Student: The target is an MmcQ/YjbR family DNA-binding protein from Alphaproteobacteria, or possibly one domain of it: MSDVNSIFERLKLLAVQAGLPEVEQSTHYGTPALKVGGKAFVSVKNDETIVLAVPIDEKERLIEMAPDIYFQTDHYRGWPSLPVRIDEISDDELKMRLVAAWRFRAPKKLAATYQG

The starting minibinder is: DDDDDEELERLYDLGEEYAHRYDRAEEELKELRANGGPSSTIREIRRALRSYKRMIRIIRRLVREVQRRKRR

Computed backbone of the complex, before any changes:
């Protein structure tokens, strides 16, 4: 079982490995979060779950394709925020999701500089 | 267009804000109930959850209104 601290360390490591520029370590409503341009692209909800920034149409597709990894509760419906079961997602897939989330939140000029 | 897209972005940010507030309050409630926390604090958190849920509902309606405008 992962704890919140070890989950956040995993997210930070993967963001570094992906070469994501301008990542800020912060909090998002009291949870550890990574931000770009002042906007959270991922946060650690608890010791089982992170919340990623994902466009709504892609979120619904991910839940449909991999419900053992991606899910949502009622209060997330209609928002571009996606709960993820952290123990079910591989590092390779999580890294891809972190890059996509960063692109989604990053200022356009910054996103244009990233070749990842 | 750009104006509708900016309004949707603001509404999505606000909806996400209340969703995260709901999550935090829900986690706090679980901890208090597991540890036998004060009844008055539990009632306060339940009131906050209802308020956040109400705000989320309102913002959903506003998003749908903007989306209908874009489709005309």

Tutor: All the structures and effects on binding here are a prediction model's presumably reasonable guesses, not measurements.

Student: Is the binder predicted to be weaker or stronger with R24Q/K53Q?

Tutor: Neither. The binder's Arg24, in helix 1, only grazes the target's Tyr29 and Gly30, whereas Gln24 rests against Tyr29 and hydrogen bonds to its backbone. In helix 2, lysine and glutamine at position 53 both just brush the target's Asp74. The new bond brings no clear gain, so the starting design stays.

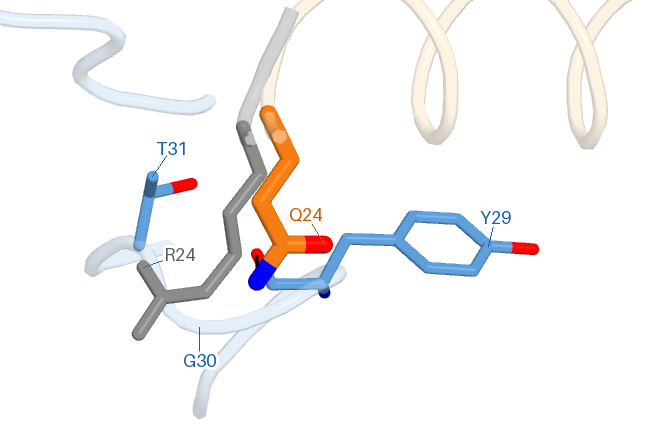
R24Q near the target's Tyr29, Gly30 and Thr31, with the old side chain gray, the new one orange and target residues blue. Dashes in these pictures mark polar contacts in a single prediction; the text follows the consensus of the predictions, so the two can differ.

Student: Which direction does the predicted affinity move with E16H/E17N?

Tutor: Downward. In helix 1, the binder's Glu16 lies against the target's Pro80, hydrogen bonds to Ser81 and forms a salt bridge with Arg105. Its neighbor Glu17 touches and hydrogen bonds to the target's Tyr29. The variant has no reliable placement on the target. Disturbing these polar contacts is a plausible cause, but I cannot separate the two changes.

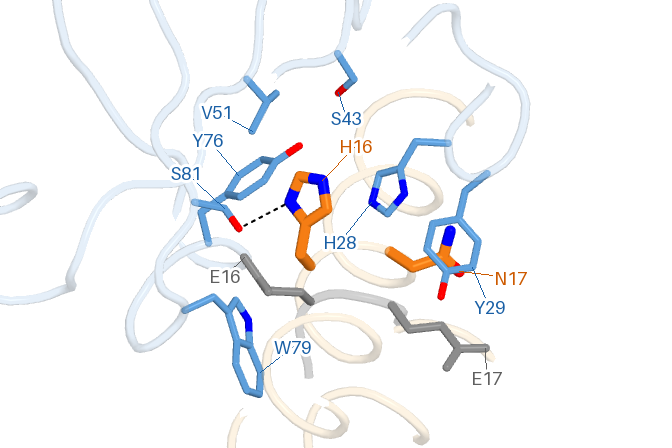
E16H/E17N, with target residues including Tyr29, Trp79 and Ser81.

Student: How do the predictions rate E16R/R24L: helps, hurts or neutral?

Tutor: It hurts, and the model cannot settle on a bound arrangement. Arginine at binder position 16 would bring a long, positive side chain toward the target's Arg105, which may repel it. Leu24 also replaces a polar side chain beside the target's Tyr29 loop, so either change could contribute.

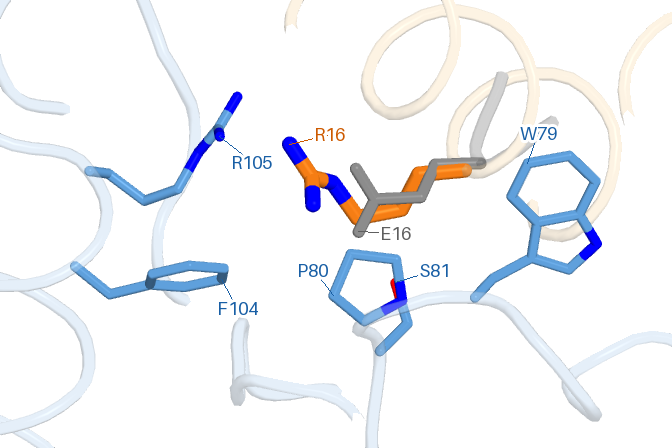
E16R beside the target's Trp79, Pro80, Ser81 and Arg105.

Student: Does D23I/R24N show enhanced predicted affinity over the best design so far?

Tutor: No, greatly diminished. The binder's Asp23, in helix 1, nestles among the target's Lys45, His75 and Tyr76, with a salt bridge to the lysine and hydrogen bonds to both rings. Isoleucine can supply none of those polar interactions, and no dependable complex emerges. I suspect that loss matters more than shortening the loosely engaged Arg24, though this pair cannot prove it.

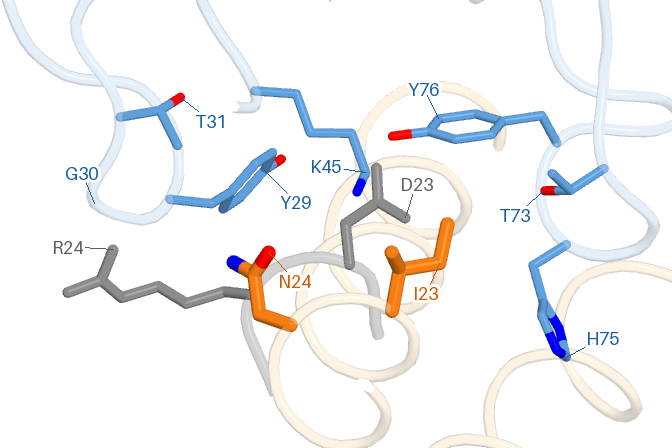
D23I/R24N, with target residues including Tyr29, Lys45, His75 and Tyr76.

Student: Should I expect weaker or stronger binding with H20L?

Tutor: Neither. The binder's His20, in helix 1, sits against the target's His28, Tyr29 and Val51. Leucine keeps the first two but loses Val51, while the binder's Arg24 gains a hydrogen bond to the Tyr29 backbone. Histidine's polar ring seems dispensable, but leucine offers no advantage and is not kept.

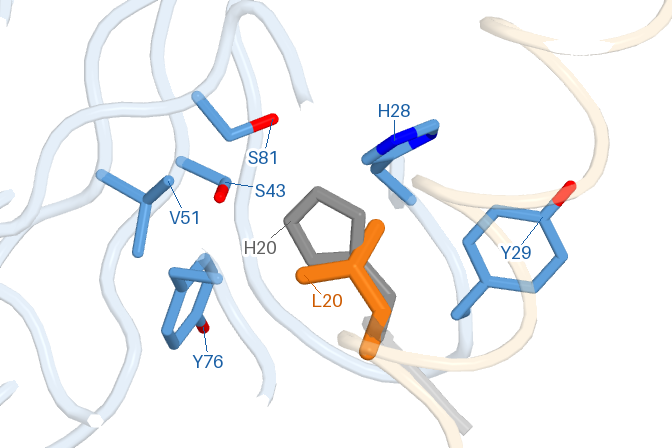
H20L among target residues including His28, Tyr29 and Val51.

Student: Where does the computed affinity go with G15Q?

Tutor: Downward. The binder's Gly15, in helix 1, makes only glancing contact with the target's Trp79, and with glutamine there the binding mode becomes uncertain. That slight contact does not explain the drop. Perhaps having no side chain lets the helix approach closely, and glutamine crowds the space.

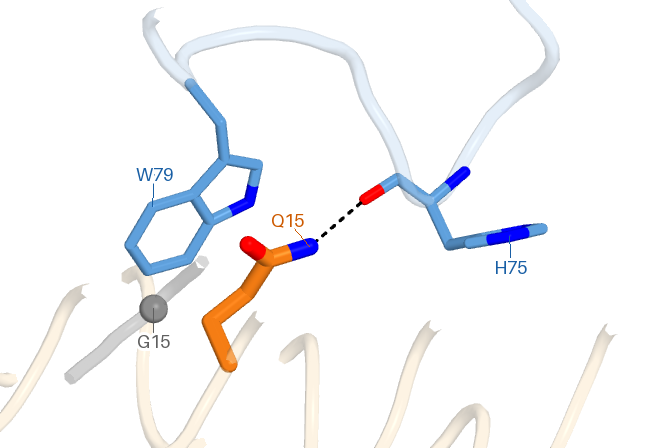
G15Q near the target's His75 and Trp79.

Student: Is R21P/R24H predicted to help, hurt or be neutral?

Tutor: It hurts badly, leaving no trustworthy bound structure. Both binder arginines only skim the target's Tyr29 loop, so little direct contact is at stake. Proline, however, lacks the backbone hydrogen that a helix needs and could distort helix 1 in the middle of its binding face. That is the likelier cause, although His24 may contribute.

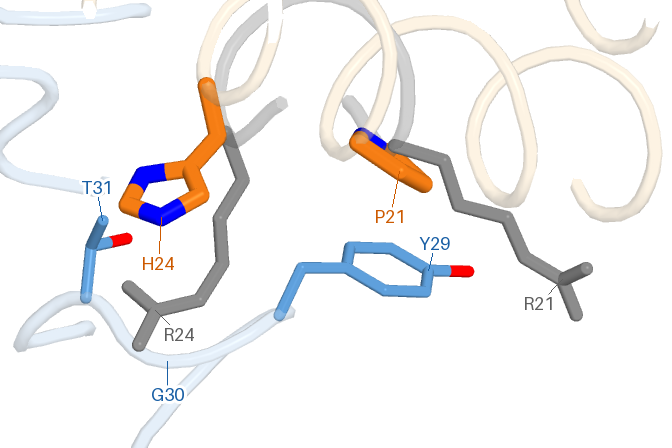
R21P/R24H beside the target's Tyr29, Gly30 and Thr31.

Student: Is the modelled affinity enhanced with H20Y?

Tutor: Yes, enhanced. The binder's Tyr20 keeps histidine's contacts with the target's His28, Tyr29 and Val51 and adds a hydrogen bond to Ser43, although the binder's Asp23 loses some packing against His75. Since leucine gave no gain, the larger ring and its hydroxyl probably suit this partly aromatic, partly polar site. This becomes the best design so far.

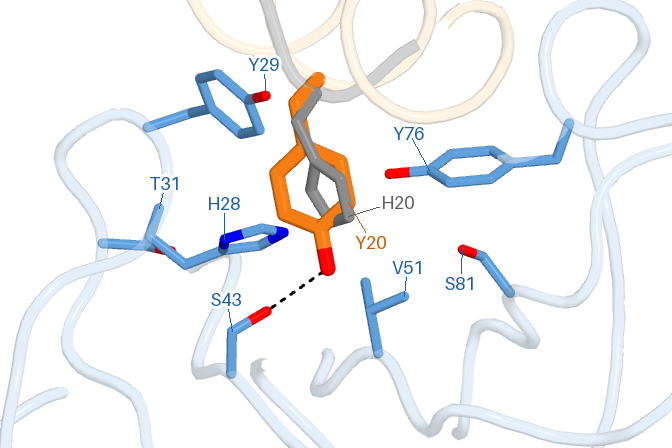
H20Y among target residues including His28, Tyr29, Ser43 and Val51.

Student: Does E17D/R21L/E27D make the predicted binding weaker or stronger?

Tutor: Stronger. All three lie in helix 1. The binder's Glu17 by now only leans on the target's Tyr29, while Asp17 also hydrogen bonds to it. Leu21 adds a nonpolar surface against the same ring, where arginine had no steady contact. Asp27 trades Glu27's hydrogen bond with the target's Asn46 for a salt bridge with Lys45.

Elsewhere, the binder's Arg24 reaches the target's Thr31, Tyr12 slips off Pro80, and Tyr20 loses its bond to Ser43, so that bond seems not to be essential. No single change can take the credit, and all three are carried forward.

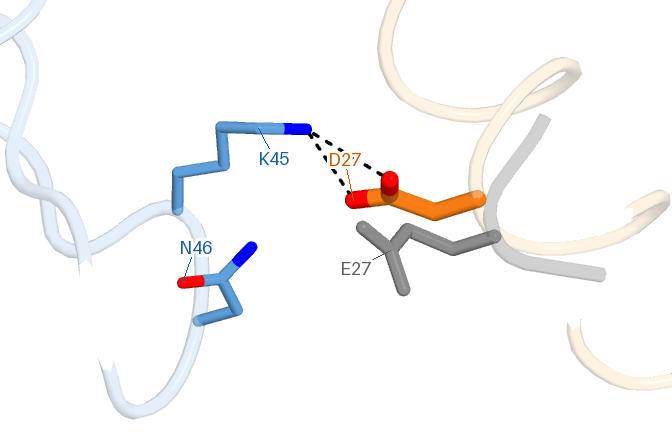
E27D beside the target's Lys45 and Asn46.

Student: Which way does the expected affinity move with E9A/Y12L?

Tutor: Upward. Early in helix 1, Ala9 gives up the salt bridge between the binder's Glu9 and the target's Lys39. Leu12 touches the target's Ile56 and Trp79, as tyrosine did. The binder's Glu16 gains contact with Trp79 and Tyr20 with Ser81, while Ala19 loses His75. Leucine may fit this hydrophobic patch more comfortably, but the contacts give no clear explanation. Both changes are kept.

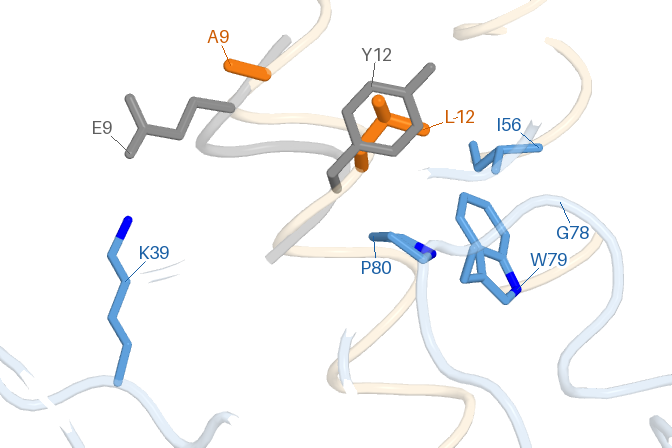
E9A/Y12L, with target residues including Lys39, Ile56 and Trp79.

Student: How would you rate the predicted effect of D23N?

Tutor: It hurts severely, and the binder no longer has a convincing position on the target. Asparagine is nearly the size of aspartate, but it is uncharged and swaps an acceptor oxygen for a donor group. With only this position changed, the result suggests that the binder needs the carboxylate facing the target's Lys45, His75 and Tyr76.

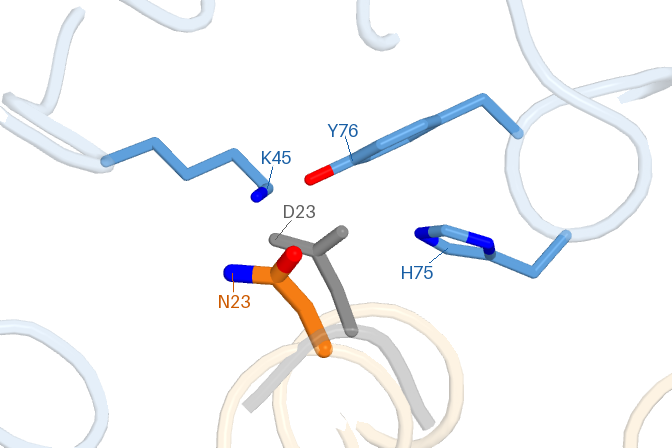
D23N beside the target's Lys45, His75 and Tyr76.

Student: Does E16S/I59L have enhanced computed affinity over the best design so far?

Tutor: Yes, enhanced. The binder's Ser16 keeps the hydrogen bond to the target's Ser81 but gives up glutamate's packing and its salt bridge to Arg105. The binder's Asp13 now pairs with both Arg105 and Lys39, and Leu12 gains Pro80. In helix 2, Leu59 meets the target's Trp79 just as isoleucine did. The binder's Tyr20 loses Ser81, and Asp23 its hydrogen bond to His75.

Position 16 therefore need not be acidic. A small residue may make room for Asp13 to take over, while the bulkier histidine and arginine might not, though none of these was tried alone. Both changes join the best design so far.

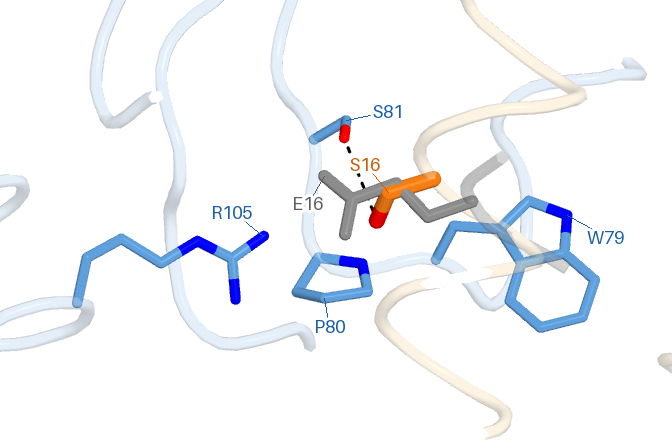
E16S beside the target's Trp79, Pro80, Ser81 and Arg105.

Student: Weaker or stronger, in the model, with D23L/R24N/I56Y?

Tutor: Much weaker. The binder's Leu23 still lies among the target's Lys45, His75 and Tyr76, but the salt bridge and the hydrogen bond to Tyr76 are gone. Arg24 had been bonding to the target's Tyr29 backbone and lying against Thr31 and Lys45, all of which Asn24 hardly reaches. In helix 2, Tyr56 keeps isoleucine's contact with the target's Trp79 and adds packing and a hydrogen bond with His75.

The binder's Ser16, Ala19 and Tyr20 also lose contacts. The changes are entangled, but the result fits D23N: filling that site apparently cannot replace its charge.

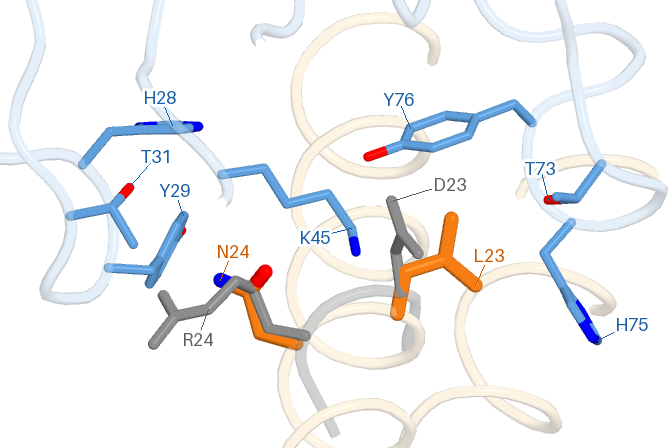
D23L/R24N, with target residues including Tyr29, Thr31, Lys45 and Tyr76.

Student: In which direction does R24E shift the predicted affinity?

Tutor: Downward. The binder's Glu24 loses the hydrogen bond to the target's Tyr29 backbone and only brushes Thr31 and Lys45. The binder's Tyr20 also loses Lys45, although Asp23 regains its bond to His75. Arginine and the glutamine tolerated earlier can both donate a hydrogen bond to a backbone carbonyl. Glutamate cannot, which may explain the drop.

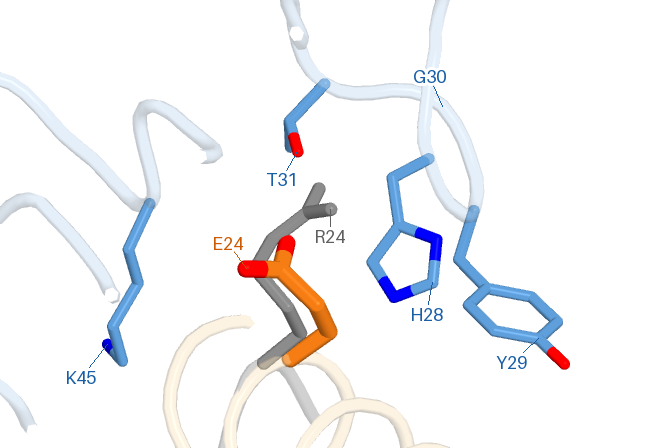
R24E near target residues including Tyr29, Thr31 and Lys45.

Student: By the predictions, does R64Y help, hurt or stay neutral?

Tutor: It is neutral. Neither arginine nor tyrosine at this position in the binder's helix 2 makes lasting contact with the target, so the ring presumably has nothing to engage. Arg64 stays.

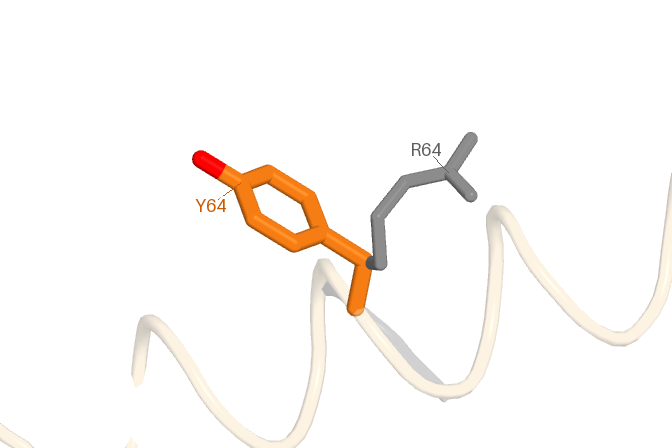
R64Y, with no target residue close enough to be drawn.

Student: Is affinity expected to be enhanced with K53D?

Tutor: No, comparable. The binder's Lys53 has no steady partner, and Asp53 only grazes the target's His75, while the binder's Asp23 loses its packing against that ring. Position 53 seems too peripheral for its charge to matter much, and the change is not kept.

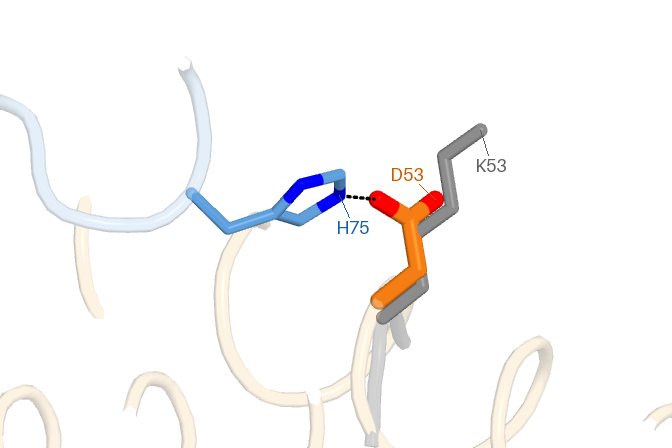
K53D near the target's His75.

Student: Which design is best overall?

Tutor: The one carrying E9A/Y12L/E16S/E17D/H20Y/R21L/E27D/I59L. It has a confidently modelled interface and is predicted to bind far better than the start: DDDDDEELARLLDLGSDYAYLYDRAEDELKELRANGGPSSTIREIRRALRSYKRMIRILRRLVREVQRRKRR

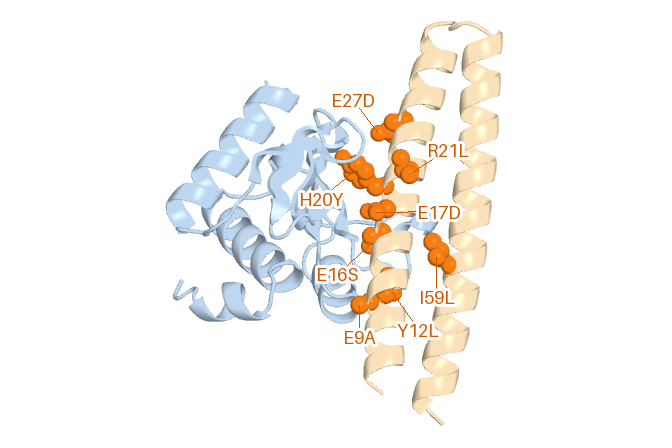
The whole final complex, with the target pale blue, the binder pale orange and the side chains that differ from the start as orange spheres.

Student: What does this target want from a binder?

Tutor: The predictions favor an intact helix 1 with aspartate at position 23, facing the target's Lys45, His75 and Tyr76. Next to it, they favor Tyr20 against the target's His28, Tyr29 and Val51, and a hydrogen bond donor such as Arg24 reaching the Tyr29 backbone. Those positions have evidence from single changes.

The rest is less certain, resting on combined changes and modelled contacts. The binder's Asp17 and Leu21 engage the target's Tyr29, and a small polar Ser16 bonds to Ser81. Acidic residues meet the target's positive charges, Asp13 with Lys39 and Arg105, and Asp27 with Lys45. The binder's nonpolar Leu12, Ile56, Leu59 and Val63 surround the target's Trp79, while Arg60 bonds to the backbone of Asp74 and Arg77. Its Ala19 and Tyr22 rest against the target's His75.

The predictions argue against removing the binder's charge at 23, placing an acid at 24 or replacing Gly15 with something as large as glutamine. More tentatively, they disfavor histidine or arginine at 16 and proline within helix 1. The changes tried at 53 and 64 make little difference.